User: One arginine stands out on this target, lying among acidic residues on the helical face of a DUF3887 domain-containing protein from Actinomycetes.

The target sequence is: MPAHGPLGSVREALRKLRDAEETLRDAVDVARTAGHTWQEIGDLLGTSRQAAFQRFGRPVDPTTGVSMTDLKPPDALDRARELVAELVGCQWQEVRRDFDDRMRAAVGEHELQLAWAQVAGSVGRYEGMGEPYARSTGDHTVVRMPLAFEAGERTVQVTYREDGQVAGLWIRPPEE

The starting antibody Fv is: VH: EVQLVESGGGLIQPGGSLRLSCAASGFILDLFRMSWVRQAPGKGLEWVSVIDYDGNTYYADSVKGRFTISRDNSKNTLYLQMSSLRAEDTAVYYCARGRTNYFIYWGQGTMVTVSS VL: DIQMTQSPFTLSASVGDRVTITCRASQSISNYLNWYQQKPGKAPKLLIYAASKLQSGVPSRFSGSESGTDFTLTISSLQPEDFATYYCQQSYNNIYTFGQGTKVEIK

The two are predicted to dock like this:
């Protein structure tokens, strides 16, 4: 009965959809390993480069392919996600928790509030957080977090020292 | 202000089911890793489960296959569905939010008693 | 697989004493070790994170240190409000592990 009735047909279609999505994800992974860009994949999907990366991207440096397991601190991506979530939530004290001494002296709660207000004035309401990516440069790790807004996109860039302190925080236009 | 309020605890027989809720306010729940941590009477703390911001879930071995963590973003609420309850599941259950590596915000807990 | 062995299980001390509580990890966990204080009937409170960093609002008499896989919480001059149970907690993997706890009793 369920396997042959209208609900059975819904179940079968959902299974096929899930299987096709897994196949697509595997194919995208193969294409990335072969050196194809997120722009090329986005063009095939009918989406932007950033949307393709948000949907299928893994936490690797897109310019070098270096695994994020080599990062210092090794949890830099998770730290950045949490910092950006606090920024989006206007939790200024939490954003500053791991600032190094220079950052703490230079960027107070008021400065964060003003910077965020400027973003909201330029591109509107926050709508979503993309997949972060990072690269190590000497003794620092730079994490980039794509953010979507009503009228545009921004990338939050967080620079970490090896001990996990924040050495830099920037809100930039999209890389392209 | 960040607040976490657990509810849904009570007395239940072994083999029963119970759903705990944790109402969150002052932050967008699905942007953070959220955990359940329990404490049996007179005993230490035991981490139970976590759901991350991507929706991936992880469980302590003692509850894997019996407990399910989930969330409802429209209600800003975290859940723990407990099934096949055992006497050793008797504990105060806390929900907690923090950074990846530690827990800063805790609720006051809800008591679950599994007894005949 | 990471085990946290906390000692002592119970500690009696007088106000003003220096109190030391230790945790040993079964393998290297870097500085992914935190300390919590819990008073009866209350939720735990974070004291120390990243092995040695003091949480905001925590008195400076609390400190943390590490040597290899050994971690230490120190209370330099015990106060009456420090009667509590203390827990270490590792976060090196995606499965968090607490020590067994140390109950500090006022002598």
């Amino acid at each position: 009965m369920p396997a042959h009735g209208p609900l059975g047909s819904v179940r079968e279609a959902l299974r096929k959809l899930r299987d096709a999505e897994e196949t697509l994800r595997d194919a995208v992974d193969v294409a990335r390993t072969a050196g194809h860009t997120w722009q090329e994949i986005g063009d095939l999907l009918g989406t932007s480069r950033q949307a393709a990366f948000q949907r299928f991207g893994r936490p690797v440096d897109p310019t070098t392919g270096v695994s994020m397991t080599d990062l210092k601190p090794p949890d830099a991506l998770d730290r950045a996600r949490e910092l950006v979530a606090e920024l989006v939530g206007c939790q200024w004290q939490e954003v500053r928790r791991d600032f190094d001494d220079r950052m703490r002296a230079a960027v107070g709660e008021h400065e964060l509030q003003l910077a965020w207000a400027q973003v909201a004035g330029s591109v509107g309401r926050y709508e979503g957080m993309g997949e972060p990516y990072a690269r190590s440069t000497g003794d620092h790790t730079v994490v980039r977090m794509p953010l979507a807004f009503e009228a545009g996109e921004r990338t939050v860039q967080v620079t970490y020292r090896e001990d996990g302190q924040v050495a830099g925080l920037w809100i930039r236009p999209p890389e392209e | 202000e960040v607040q976490l309020v657990e509810s849904g605890g009570g007395l239940i027989q072994p083999g029963g089911s119970l759903r705990l809720s944790c109402a969150a306010s002052g932050f967008i729940l699905d942007l953070f890793r959220m955990s359940w941590v329990r404490q049996a009477p007179g005993k230490g703390l035991e981490w139970v489960s976590v759901i991350d911001y991507d929706g991936n879930t992880y469980y302590a071995d003692s509850v894997k296959g019996r407990f399910t963590i989930s969330r409802d973003n429209s209600k800003n609420t975290l859940y723990l569905q407990m099934s096949s309850l055992r006497a050793e599941d008797t504990a105060v259950y806390y929900c907690a939010r923090g950074r990846t590596n530690y827990f800063i915000y805790w609720g006051q807990g809800t008591m679950v008693t599994v007894s005949s | 697989d990471i085990q946290m062995t906390q000692s002592p299980f119970t500690l009696s001390a007088s106000v003003g004493d220096r109190v030391t509580i230790t945790c040993r990890a079964s393998q290297s966990i870097s500085n992914y070790l935190n300390w919590y204080q819990q008073k009866p009937g209350k939720a735990p409170k974070l004291l120390i994170y990243a092995a040695s960093k003091l949480q905001s609002g925590v008195p400076s008499r609390f400190s943390g240190s590490e040597s290899g896989t050994d971690f230490t919480l120190t209370i330099s001059s015990l106060q009456p409000e420090d009667f509590a149970t203390y827990y270490c907690q590792q976060s090196y993997n995606n499965i968090y592990t607490f020590g067994q706890g140390t109950k500090v009793e006022i002598k």

How do they meet?

Expert: Every structure and binding effect here is computed, and none is measured. Numbering is sequential along each chain; H: and L: mark the antibody's heavy and light chains, and unprefixed residues are the target's.

That arginine is Arg97. The third heavy-chain loop lies against it and reaches Asp75, Glu82, Glu86 and Glu94, while the first two cover Ala85 and Arg81. Each round is compared with the baseline, the best design so far.

User: The first change is H:Ile104Glu, where the isoleucine rests against Arg97. What happens?

Expert: Predicted affinity falls, so the baseline stands. No reliable pose emerges, which leaves the loss of isoleucine packing as only a possible cause.

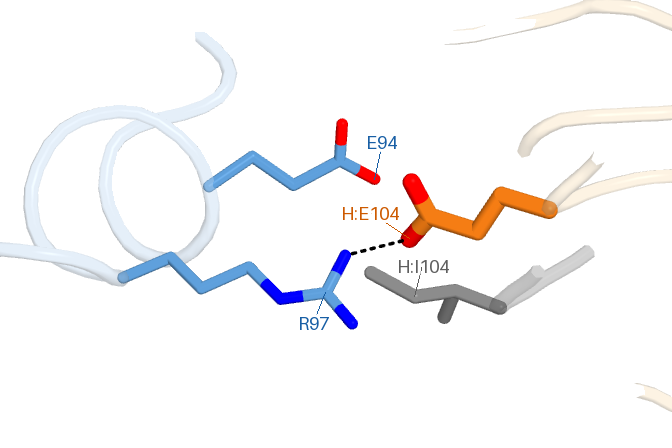
H:Ile104Glu with Glu94 and Arg97, showing the old side chain in gray, the new in orange and target residues in blue. These views use one predicted model apiece and draw its polar contacts as dashes; the discussion ignores those that don't recur across predictions.

User: What about H:Asp30Ser? That aspartate has no lasting contact with the target.

Expert: Predicted affinity rises, and this becomes the baseline. Serine makes no lasting contact either, so the contacts don't explain the gain. Shedding a negative charge may help opposite an acidic surface.

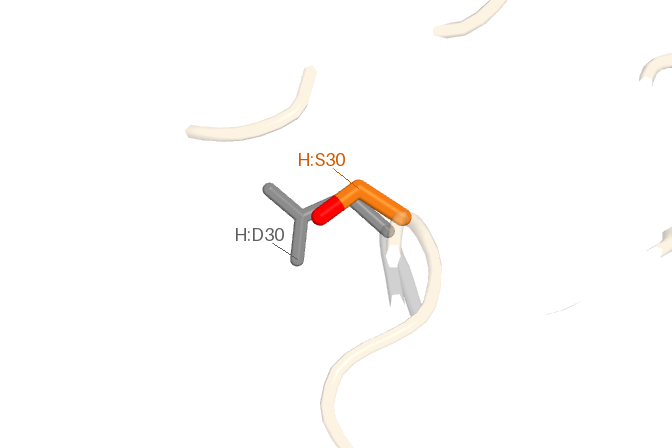
H:Asp30Ser, with no target residue near enough to draw.

User: With that serine in place, how does H:Ile104Glu fare? The isoleucine still leans on Arg97.

Expert: It lowers predicted affinity. Glutamate forms a salt bridge with Arg97 but sits near Glu86 and Glu94. L:Tyr32 gains packing on Pro74 and Asp75, while H:Arg97 loses a hydrogen bond to Gln91 and H:Tyr105 stops packing on Glu94. Repulsion and lost packing probably outweigh the bridge.

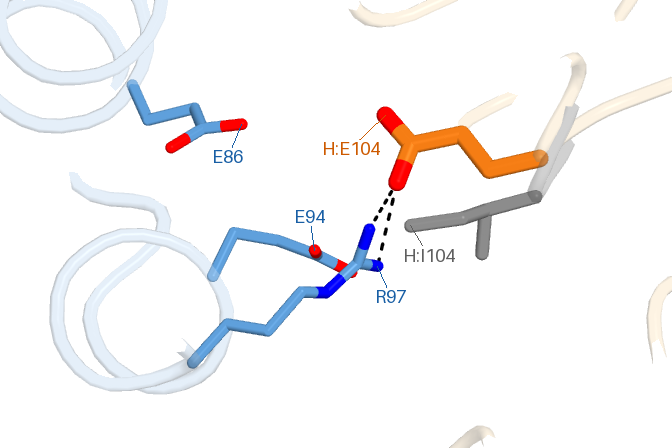
H:Ile104Glu with Glu86, Glu94 and Arg97.

User: Next is H:Thr100Asn. The threonine packs on Asp78 and hydrogen-bonds to Glu82 through both backbone and side chain.

Expert: Predicted affinity falls steeply. The model finds no dependable pose; perhaps the bulkier amide cannot fit where the hydroxyl sits.

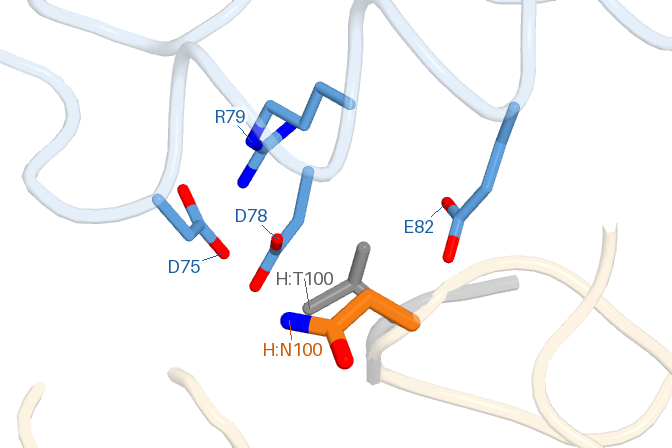
H:Thr100Asn laid onto the baseline pose, with Asp75, Asp78, Arg79 and Glu82.

User: Suppose H:Asn101Pro and H:Ile104Glu come together. The asparagine hydrogen-bonds to Asp75, and the isoleucine touches Arg97.

Expert: The pair brings a fall in predicted affinity, with an uncertain pose. The glutamate is unfavorable alone on this baseline, so little can be inferred about the proline.

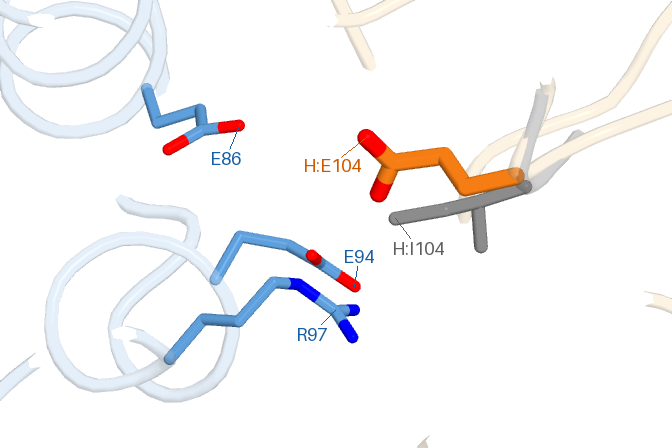
H:Ile104Glu laid onto the baseline pose, with Glu86, Glu94 and Arg97.

User: And H:Thr100Gln, replacing the threonine that contacts Asp78 and Glu82?

Expert: Predicted affinity falls. Glutamine keeps the Asp78 packing and the backbone bond to Glu82, but its side chain bonds to Asp78 instead. L:Tyr32 gains packing on Asp75, and H:Ile104 comes off Arg97. The longer side chain may nudge the loop out of place.

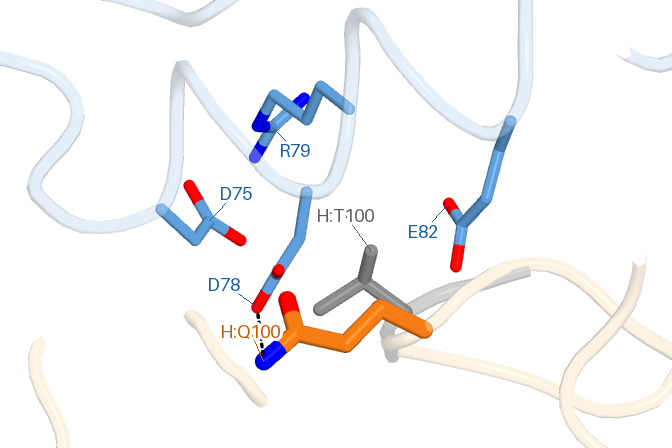
H:Thr100Gln with Asp75, Asp78, Arg79 and Glu82.

User: This round pairs H:Asp54Gly with H:Tyr105Met. The aspartate salt-bridges Arg81, though close to Glu131, and the tyrosine packs on and hydrogen-bonds to Glu94.

Expert: Together they lower predicted affinity. Neither replacement holds a contact with the target. Glycine has no charge and methionine no hydroxyl, so either loss could be responsible.

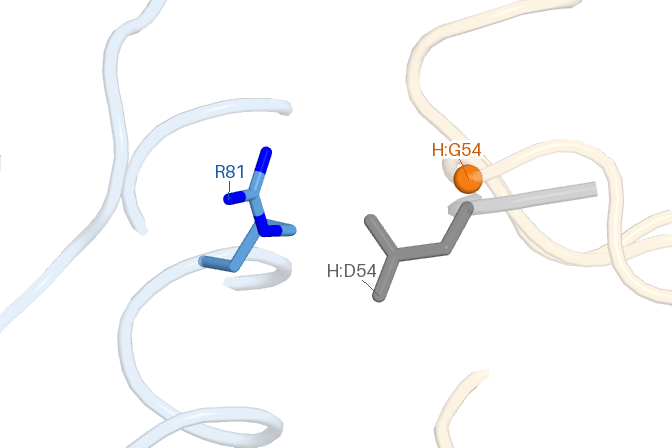
H:Asp54Gly with Arg81.

User: What of H:Leu31Ile with H:Asn101Gln? The leucine lies against Ala85 and Met129, and the asparagine bonds to Asp75.

Expert: Predicted affinity falls. Glutamine preserves the Asp75 bond, while isoleucine keeps Ala85 and loses Met129. Branching nearer the backbone may shorten its reach, though the two changes cannot be separated.

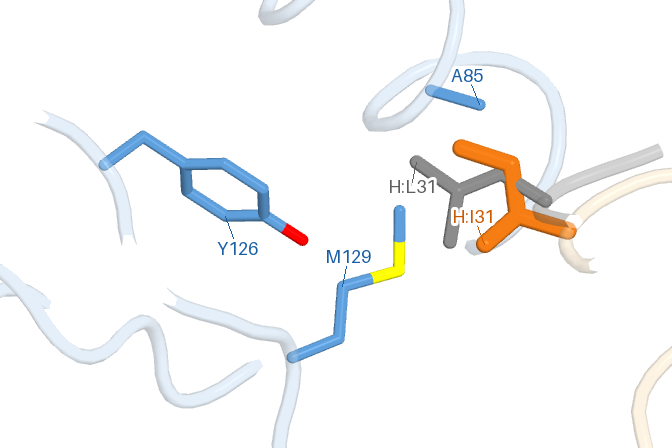
H:Leu31Ile with Ala85, Tyr126 and Met129.

User: Now take H:Gly98Phe with H:Asn101Pro. The glycine only grazes Glu82, and the asparagine has its Asp75 bond.

Expert: Predicted affinity rises sharply, and both enter the baseline. Phenylalanine merely brushes Glu82, and proline trades the Asp75 bond for faint contact with Arg79 and Arg97.

Their neighbors shift more. H:Phe32 now packs on Glu82, and H:Arg99 gains a salt bridge to Glu82 and packing on Glu86. H:Arg99 gives up its links to Asp98 and the Glu94 backbone, and H:Thr100 leaves Asp78. Replacing flexible glycine and adding rigid proline plausibly reshapes the loop, but neither change can be credited alone.

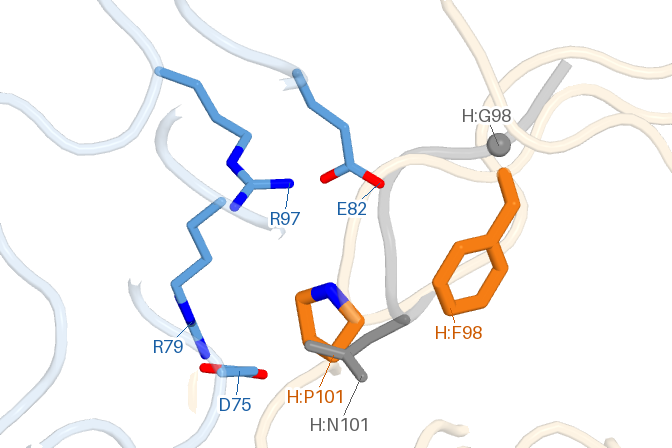
H:Gly98Phe and H:Asn101Pro with Asp75, Arg79, Glu82 and Arg97.

User: How does H:Ile104Glu do on this baseline, where the isoleucine has no steady target contact?

Expert: Here predicted affinity rises, and the change is kept. Glutamate's only apparent interaction is an unfavorable closeness to Glu86, so the contacts don't account for the gain. The reversal may arise because there is no longer any isoleucine packing to forfeit.

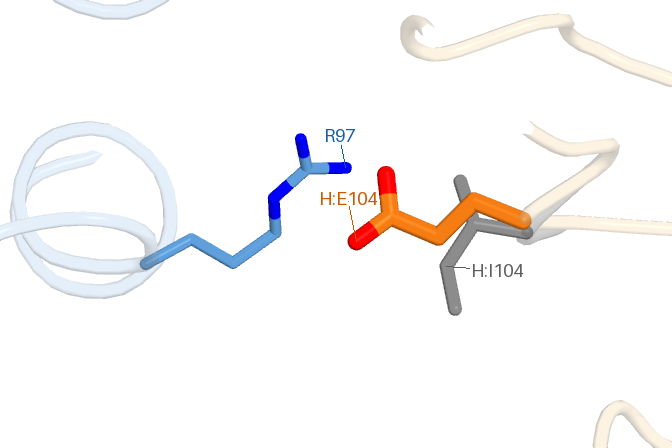
H:Ile104Glu with Arg97.

User: Then comes H:Thr100Tyr. The threonine now packs on Asp75 and Arg79, bonds to Glu82 and Arg97 through its backbone, and bonds to Glu82 with its hydroxyl.

Expert: The result is a large fall in predicted affinity. Tyrosine retains the backbone bonds and Asp75 packing, but loses Arg79 and the side-chain bond to Glu82. Its ring is probably too big for the space.

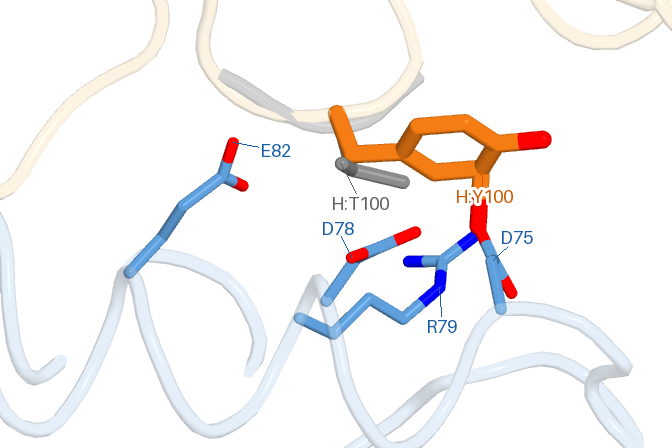
H:Thr100Tyr with Asp75, Asp78, Arg79 and Glu82.

User: What does H:Thr100Ser do to the same threonine and its contacts?

Expert: Predicted affinity holds about level, and threonine stays. Serine keeps only the two backbone bonds. Since losing the side-chain contacts costs so little, small size seems to matter more than those contacts.

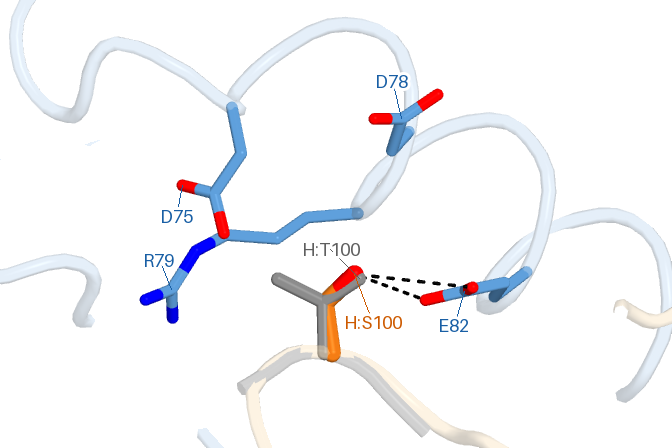
H:Thr100Ser with Asp75, Asp78, Arg79 and Glu82.

User: And H:Thr100Arg, at that spot between Asp75, Arg79 and Glu82?

Expert: Predicted affinity falls. Arginine keeps the backbone bonds, packs on Asp75, Asp78, Arg79 and Glu82, and salt-bridges both aspartates, though the side-chain bond to Glu82 goes. Even matching charges apparently cannot pay for the extra bulk.

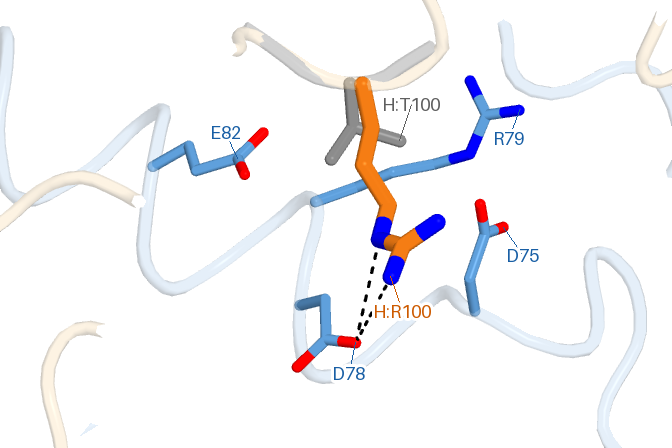
H:Thr100Arg with Asp75, Asp78, Arg79 and Glu82, the old binder laid onto the new pose.

User: How about H:Phe27Gln? The phenylalanine just skims Gln91.

Expert: That lowers predicted affinity. Glutamine skims Gln91 too, but H:Phe32 loses its packing on Glu82. The ring at H:27 may support the first heavy-chain loop from within.

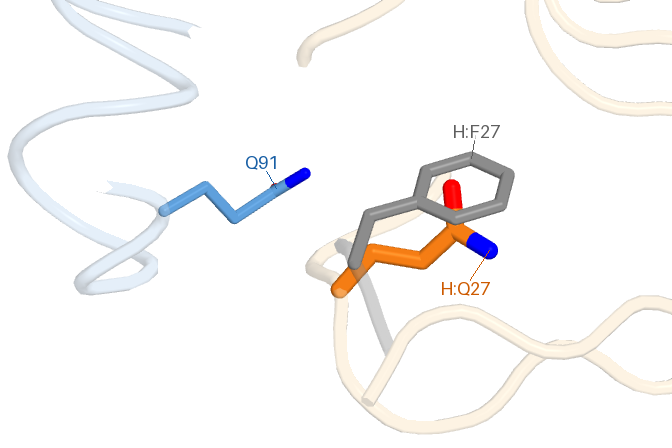
H:Phe27Gln with Gln91.

User: Consider H:Arg99His with L:Lys53Arg. H:Arg99 packs on and salt-bridges Glu82 and Glu86, and lies against the like-charged Arg97, bonding to it through the backbone. L:Lys53 salt-bridges Asp163.

Expert: Predicted affinity falls. Histidine packs on and hydrogen-bonds to Arg97 but loses both glutamates, and L:Arg53 has only a hydrogen bond to the Asp163 backbone. H:Tyr102 loses its hold on Arg97, as does the H:Thr100 backbone. H:Glu104 gains a bridge to Arg97, which also comes near the like-charged H:Arg97. Histidine, shorter and mostly neutral, is a likely cause, but the light-chain change may contribute.

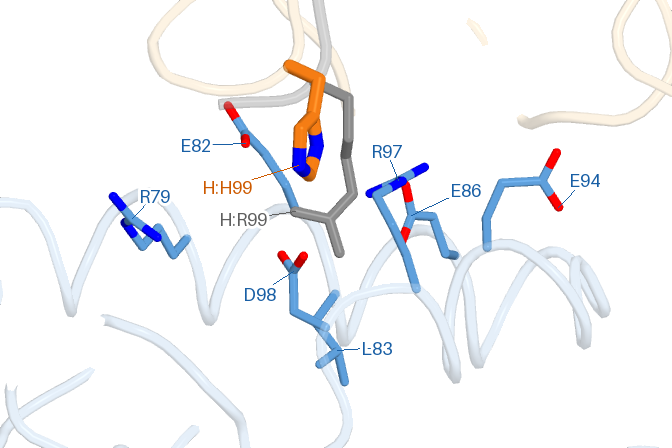
H:Arg99His with Arg79, Glu82, Leu83, Glu86, Glu94, Arg97 and Asp98.

User: Which design comes out best?

Expert: The one carrying H:Asp30Ser, H:Gly98Phe, H:Asn101Pro and H:Ile104Glu. Its predicted affinity is far above the starting design's, and its interface is modelled with confidence.

Its sequence is: VH: EVQLVESGGGLIQPGGSLRLSCAASGFILSLFRMSWVRQAPGKGLEWVSVIDYDGNTYYADSVKGRFTISRDNSKNTLYLQMSSLRAEDTAVYYCARFRTPYFEYWGQGTMVTVSS VL: DIQMTQSPFTLSASVGDRVTITCRASQSISNYLNWYQQKPGKAPKLLIYAASKLQSGVPSRFSGSESGTDFTLTISSLQPEDFATYYCQQSYNNIYTFGQGTKVEIK

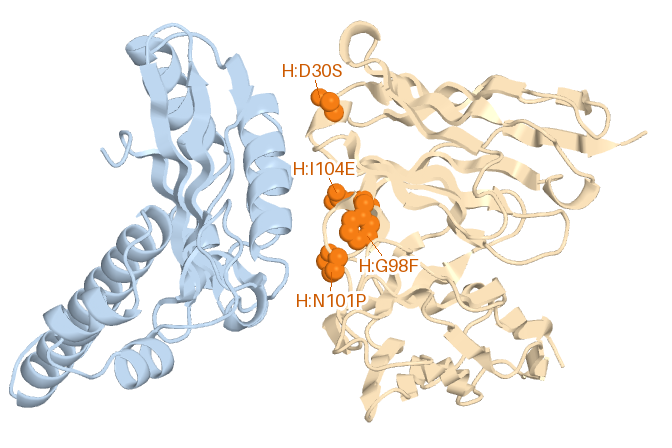
The whole final complex, with the target pale blue, the binder pale orange and side chains that differ from the start as orange spheres.

User: So what does this target want from a binder?

Expert: The predictions favor positive charges facing its acidic center: H:Arg99 at Glu82 and Glu86, H:Arg33 at Asp78 and Glu82, and H:Arg97 at Glu86. The target's own Arg97 is held by H:Tyr102 and by the backbone of H:Arg99 and H:Thr100. Position H:100 should stay small, as threonine or serine, with H:Phe98 and H:Pro101 kept together on either side.

Around this center, the favored design sets nonpolar H:Leu31 and H:Phe32 over Ala85, with the leucine reaching Met129. H:Tyr53, H:Tyr105 and L:Tyr32 hydrogen-bond to Asp78, Glu94 and Asp75 respectively, while H:Asp54 pairs with Arg81 and L:Lys53 with Asp163. Serine is preferred to aspartate at H:30.

The predictions argue against larger residues at H:100, against losing the ring at H:27 and, less certainly, against giving up the salt bridges. They favor glutamate at H:104 only once H:Phe98 and H:Pro101 are in place.